Interviewer: What surface does this minibinder cover?

Designer: A largely hydrophobic patch of strands and loops on methylmalonyl-CoA epimerase from Myxococcia, bordered by helices and charged side chains. The structures are modelled, so every effect on binding is a prediction.

Interviewer: The target sequence is: MPETIAPTQINHLGIAVRNLEEALTIWRDGLGLTVERIVHLPERGLHIAFLPCGQTTIELVAPAREDSEISKFLAERGPGIHHVCLQYTDIAQAGRQAQDRGLRLLGEGPQLGAEGLPVRFAHPKSTAGALVEMLEKVDVQGV

The 63-residue starting binder is: SYKEIEETLEGMDDPDEALDYVTKAIAEFAEKSDDPEKIKKFRQNAISIFMIWLMSNDPFYKQ

The predicted pose of the binder on its target:
Amino acid sequence: MPETIAPTQINHLGIAVRNLEEALTIWRDGLGLTVERIVHLPERGLHIAFLPCGQTTIELVAPAREDSEISKFLAERGPGIHHVCLQYTDIAQAGRQAQDRGLRLLGEGPQLGAEGLPVRFAHPKSTAGALVEMLEKVDVQGV
Amino acid sequence: SYKEIEETLEGMDDPDEALDYVTKAIAEFAEKSDDPEKIKKFRQNAISIFMIWLMSNDPFYKQ
Repeated sequence: MPETIAPTQINHLGIAVRNLEEALTIWRDGLGLTVERIVHLPERGLHIAFLPCGQTTIELVAPAREDSEISKFLAERGPGIHHVCLQYTDIAQAGRQAQDRGLRLLGEGPQLGAEGLPVRFAHPKSTAGALVEMLEKVDVQGV
Repeated sequence: SYKEIEETLEGMDDPDEALDYVTKAIAEFAEKSDDPEKIKKFRQNAISIFMIWLMSNDPFYKQ
């Protein structure tokens, strides 16, 4: 067997919530996380709170209006973890390993993601129900 | 625009086609924009729209 390529860390968790203020009473006030920022996206009808914890960020995603794009997820699945972002040093190689071991990766190869860094997505049907975002990023302190 | 992406995805069933569409939309925006920060914002939002669409519309979760 080739050597197993492992993620270096969880980059972030996206969590769908029904109401951002109620979720903050739990995550900030109850669990003690700090809110780094809140982003309002009126064109998408979303509020997103970013709560860092170590090198990982909890991202709370809430509808800002009834017809928000996240509302379908909330109606069908309820609130909860929407996706997990795992960080790797080489997602082309990690993606090939995942495919060779039976995961369903979307698209033909890595593409540029939110930060301009390579990403791939593993379909939730092949990960026991979780949308997995694979992000290529080198940890500066871990060099 | 984001609304145009959302509307186009609503007509799709295949997640590979949806990802290909979003990837191409990002590339087209990047060709027309000289502003790296606008490109970054567009990419962030387009990827987020794709992920929300996938988890909201994939019939896999109805089983």

The first step is T23->Q, in binder helix 2. How does it fare?

Designer: It is predicted to stabilize the complex greatly and becomes the current lead. T23 only grazes the target's Q111. The longer glutamine lies against Q111 and L112 and hydrogen-bonds to the L112 backbone. Binder R43 and I47 also gain contact with target A114, suggesting that this whole edge settles more closely.

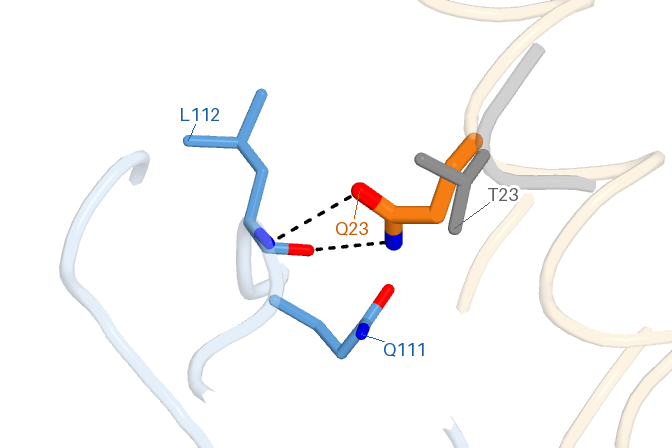
T23->Q beside target Q111 and L112, with the old side chain gray, the new one orange and the target blue. Throughout, dashed lines are the polar contacts of just the one model drawn; only those that persist from model to model count as bonds in the text.

Interviewer: What about P15->Q, in the same helix?

Designer: That ranks far lower. Both residues touch the target's L106 and H123, and glutamine adds a hydrogen bond to H123. But the binder loses its D58 bond to H123, its N57 bond to K72 and its F50 contact with L106. The longer side chain may disturb its neighbours.

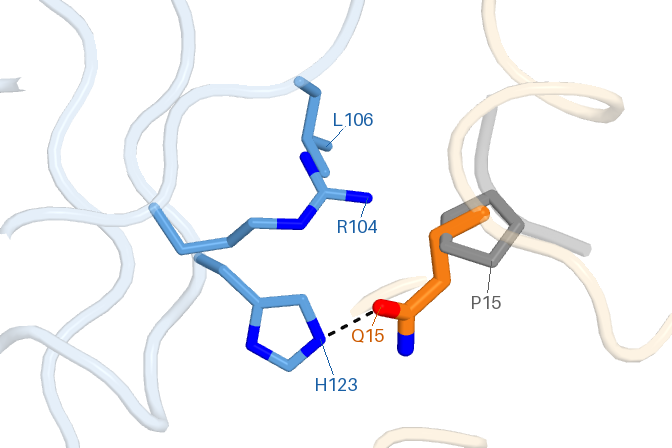
P15->Q with target R104, L106 and H123.

Interviewer: And M51->T, in helix 3?

Designer: The modelled interaction gets weaker. Methionine reaches the target's H83, F121 and L131, while threonine keeps only the last two. It is probably too short to fill the space.

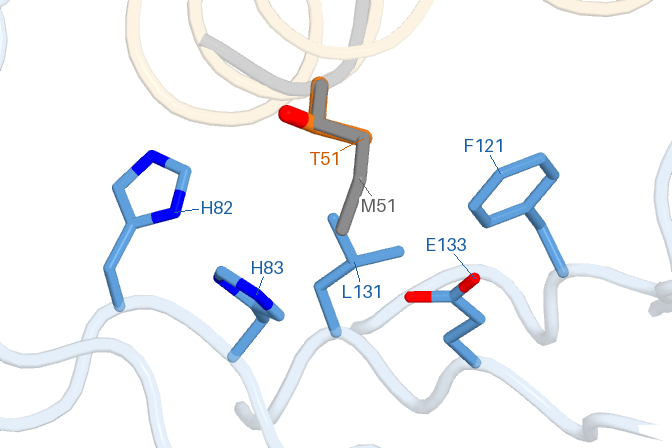
M51->T among target H82, H83, F121, L131 and E133.

Interviewer: What does the binder's Q44->R do?

Designer: The ranking hardly moves, so glutamine stays. Contact with target A114 persists, and a hydrogen bond to E115 becomes a salt bridge. Water competes for such charges, which may cancel the gain.

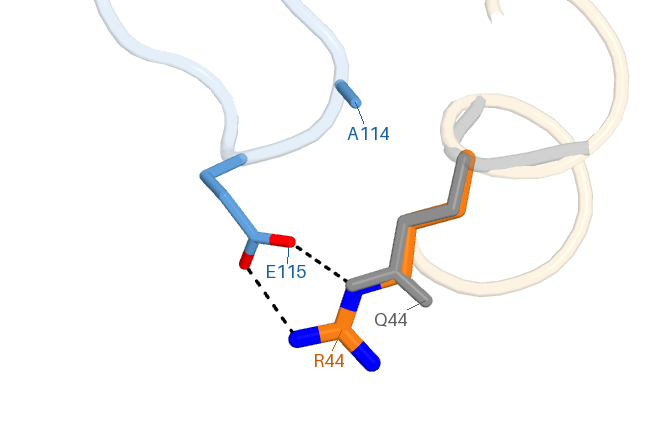
Q44->R near target A114 and E115.

Interviewer: How about D16->Y, in helix 2?

Designer: The design is much less likely to bind, by the model. Aspartate forms a salt bridge with the target's R104 and a hydrogen bond to the G107 backbone. Tyrosine gives up both to rest on L106, apparently a poor exchange.

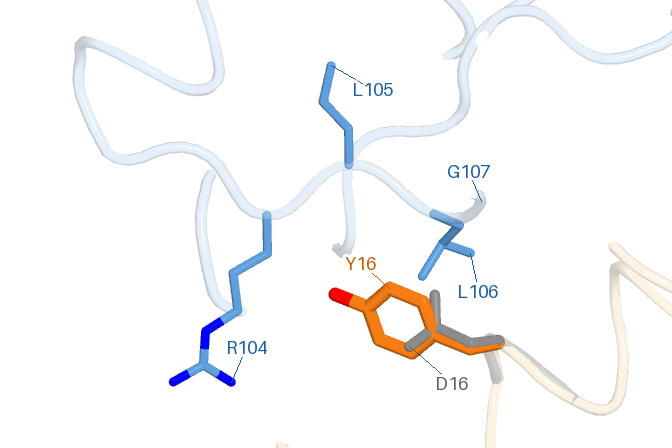
D16->Y beside target R104, L105, L106 and G107.

Interviewer: And F60->V, in the binder's tail?

Designer: Predicted stability is about the same, and the current lead stands. Phenylalanine leans on the target's K125, whereas valine scarcely reaches it. That ring contact seems dispensable.

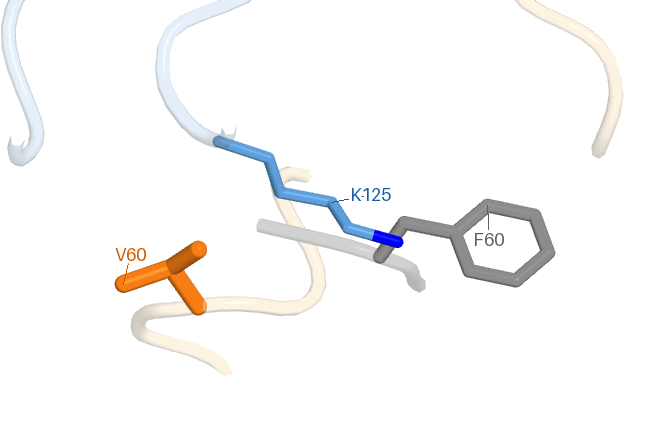
F60->V near target K125, with the old binder laid onto the new pose.

Interviewer: What happens with P15->E?

Designer: It ranks lower. Like glutamine, glutamate keeps proline's contacts with target L106 and H123 and adds a hydrogen bond to H123. The contacts show no clear cause, though long polar side chains may fit poorly against this leucine.

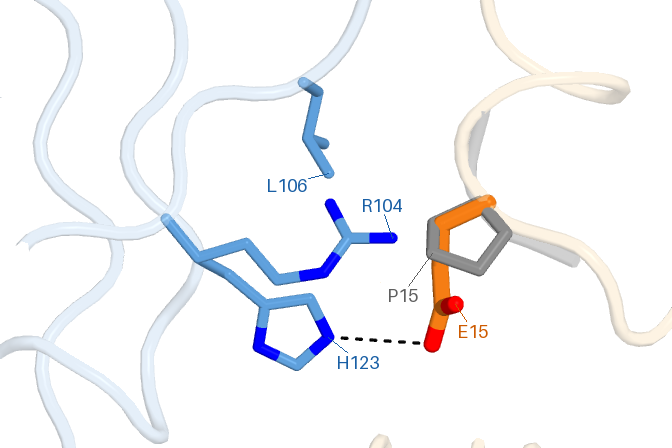
P15->E with target R104, L106 and H123.

Interviewer: Where does P59->K, in the tail, leave things?

Designer: The modelled interaction gets stronger, making this the current lead. Neither residue holds a steady target contact, so the effect may be indirect. Binder E10 gains a salt bridge with target K72, Y2 meets E43 and L54 meets P124, while the N57 and D58 hydrogen bonds and the F50 contact with L106 go. Removing proline may let the tail resettle.

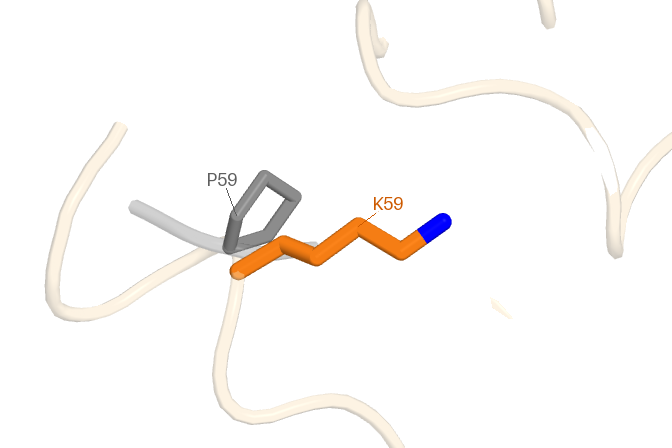
P59->K, with no target residue close enough to be drawn.

Interviewer: How does M51->F compare?

Designer: It is predicted to destabilize the complex severely. Both side chains touch the target's H83, F121, L131 and E133, so the contacts don't explain it. A rigid ring may fit badly where methionine can bend.

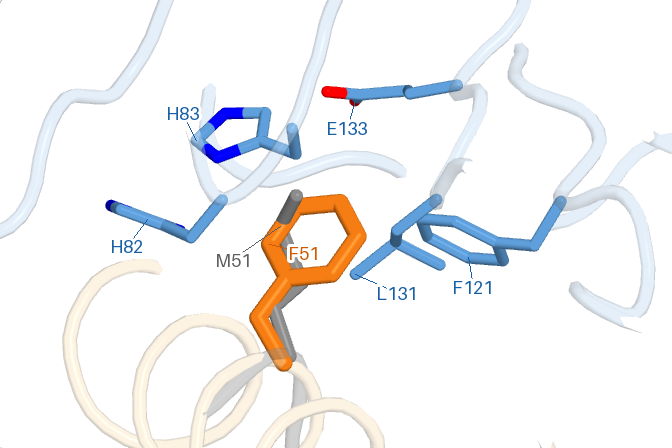
M51->F among target H82, H83, F121, L131 and E133.

Interviewer: And P15->A?

Designer: It ranks about level, and proline is retained. Alanine touches the target's L106 just as proline does. Given the glutamine and glutamate results, being compact and nonpolar seems to matter more than having the ring.

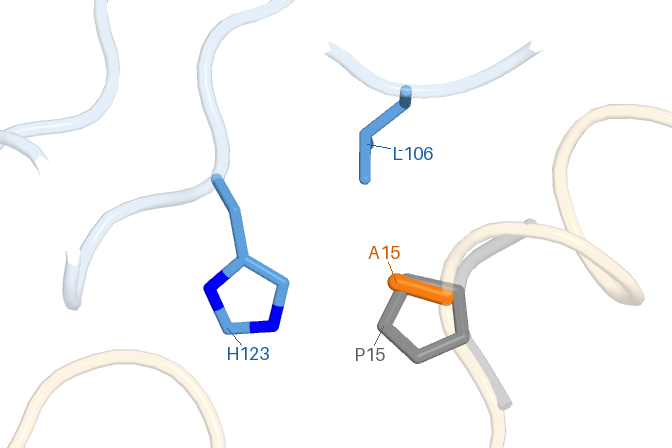
P15->A beside target L106 and H123.

Interviewer: What comes of S48->A, in helix 3?

Designer: Binding becomes less likely, by the model. Serine hydrogen-bonds to the target's R44, and alanine, lacking the hydroxyl, only brushes it. The salt bridge from binder E10 to target K72 also goes. The hydroxyl probably helps secure this edge.

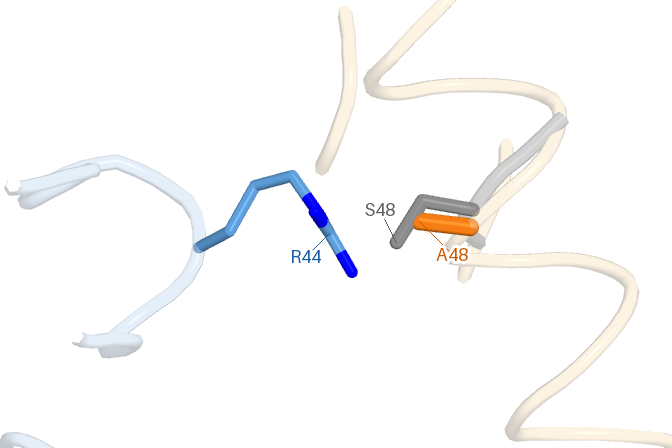
S48->A next to target R44.

Interviewer: What about F50->M?

Designer: The modelled interaction gets much weaker. Both residues touch target F121, but binder Q23, R43 and M51 lose contacts with L112, G116 and E133 respectively. The flat, rigid ring may brace the surrounding interface in a way methionine cannot.

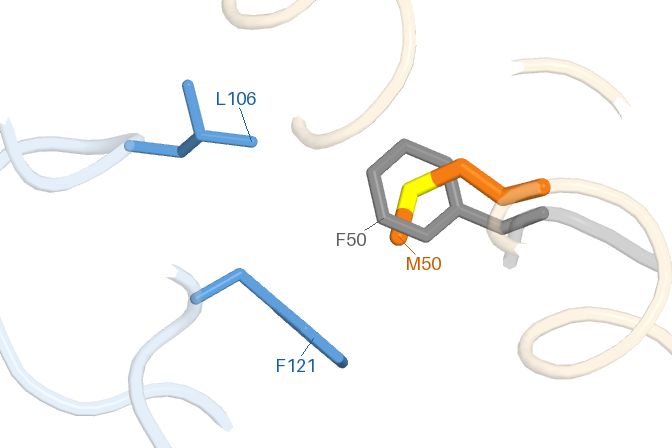
F50->M with target L106 and F121.

Interviewer: And L54->Y, a turn further along?

Designer: That one ranks far lower. Leucine sits against the target's P124 and L131, and tyrosine adds L106 and H123. Despite touching more, its bulk may crowd the site or bury a hydroxyl without a partner.

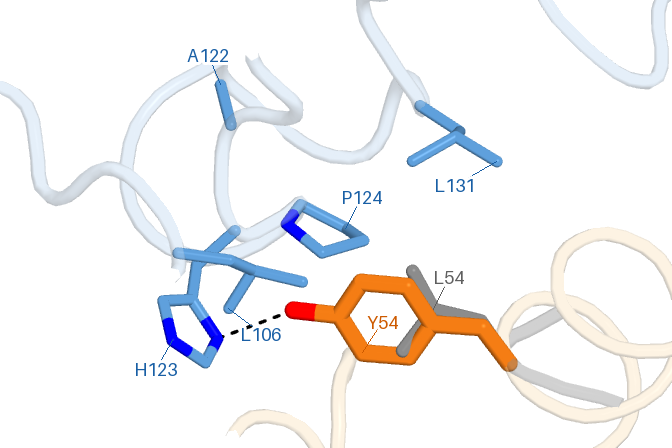
L54->Y among target L106, A122, H123, P124 and L131.

Interviewer: What does L19->K do in helix 2?

Designer: It makes binding far less likely, by the model. Leucine nestles against the target's L106, Q111 and F121. With lysine, the prediction settles on no reliable arrangement, so its contacts are unknown. Burying a charge on this oily patch is a plausible cause.

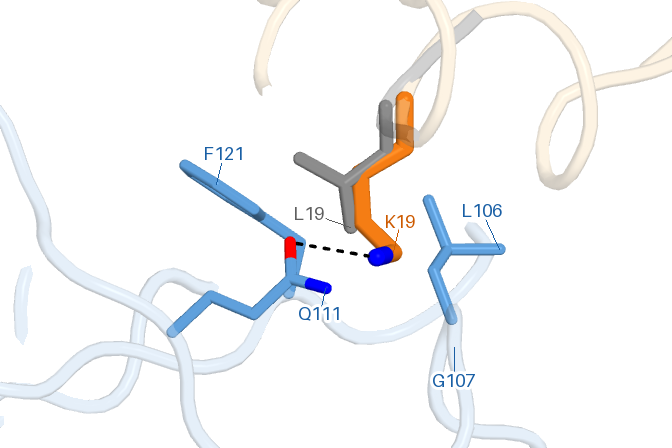
L19->K with target L106, G107, Q111 and F121.

Interviewer: How does N45->D fare, in helix 3?

Designer: The modelled interaction is essentially unchanged, so asparagine stays. Its hydrogen bond to the target's R44 becomes a salt bridge, while binder E10 loses its bridge to K72. Either small polar residue seems to suit the arginine.

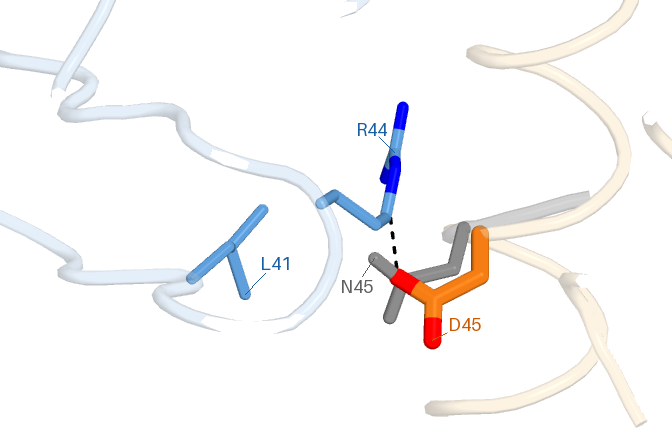
N45->D near target L41 and R44.

Interviewer: And N45->V?

Designer: A large destabilization of the complex is predicted. Valine touches the target's L41 and R44 but cannot offer the polar partner that asparagine and aspartate do. Its branched shape is also less comfortable in a helix, which may contribute.

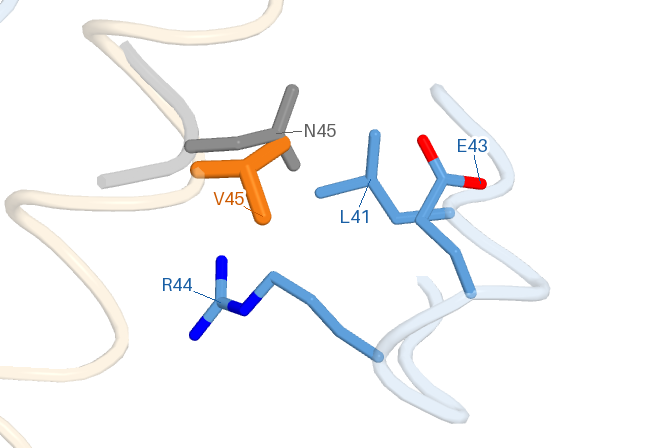
N45->V near target L41, E43 and R44.

Interviewer: What about M51->H?

Designer: The design ranks much lower. Histidine keeps target F121 and L131 but loses H83 and E133. Taken with threonine and phenylalanine, this suggests that the site needs both methionine's reach and its flexibility.

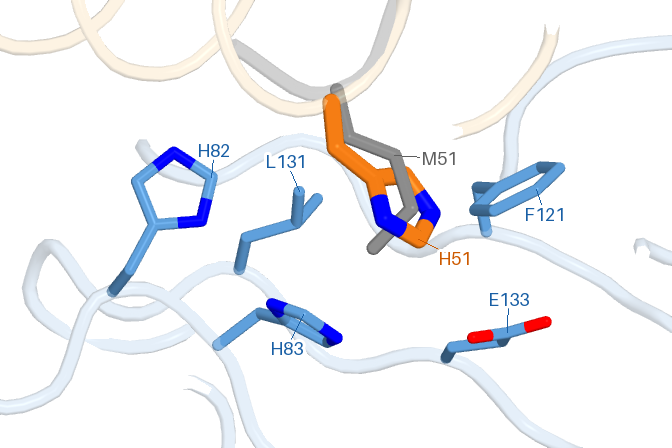
M51->H among target H82, H83, F121, L131 and E133.

Interviewer: And D58->P, in the tail?

Designer: It is predicted to stabilize the complex and becomes the current lead. Aspartate sits near the target's E76, like charge against like charge, whereas proline simply rests on it. Relief of that repulsion probably helps, and proline may also steady the loop.

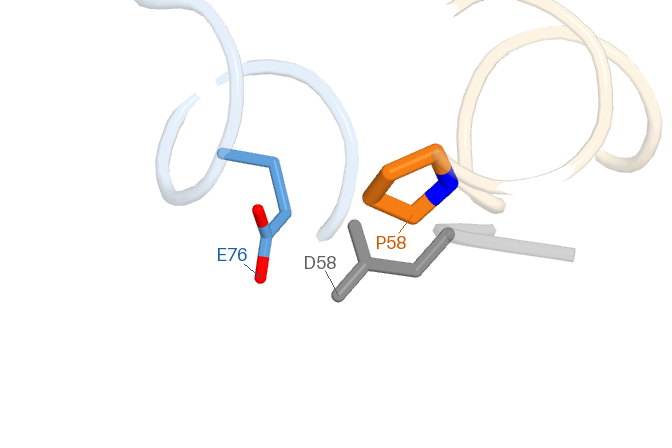
D58->P beside target E76.

Interviewer: Which design comes out best overall?

Designer: The one carrying T23->Q, P59->K and D58->P. It ranks far higher than the start, and its interface is predicted with confidence.

Its sequence is: SYKEIEETLEGMDDPDEALDYVQKAIAEFAEKSDDPEKIKKFRQNAISIFMIWLMSNPKFYKQ

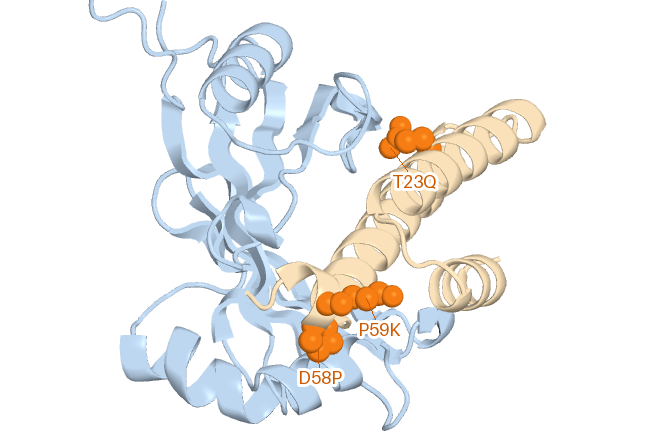
The final complex, with the target pale blue, the binder pale orange and the side chains that differ from the start as orange spheres.

Interviewer: So what does this target want from a binder?

Designer: The predictions favor a closely fitted hydrophobic centre over the target's L106, F121, P124 and L131. On the binder, that means leucine at 19 and 54, an aromatic ring at 50, flexible methionine at 51 and compact proline or alanine at 15. Binder R43, I52, M55 and Y61 also contact the target, but no edit tests them.

Around that centre, they favor specific polar partners: binder D16 for target R104 and G107, Q23 for the L112 backbone, and S48 plus asparagine or aspartate at 45 for the target's R44. In the tail they prefer proline to an acid at 58, beside target E76, and lysine to proline at 59. Binder positions 44 and 60 tolerate the replacements tried.

By the model, the things to avoid are a charge at 19, long polar side chains at 15, rings or a short side chain at 51, extra bulk at 54 and the loss of the polar groups at 16, 45 and 48. An added contact often fails to make up for a poorer fit.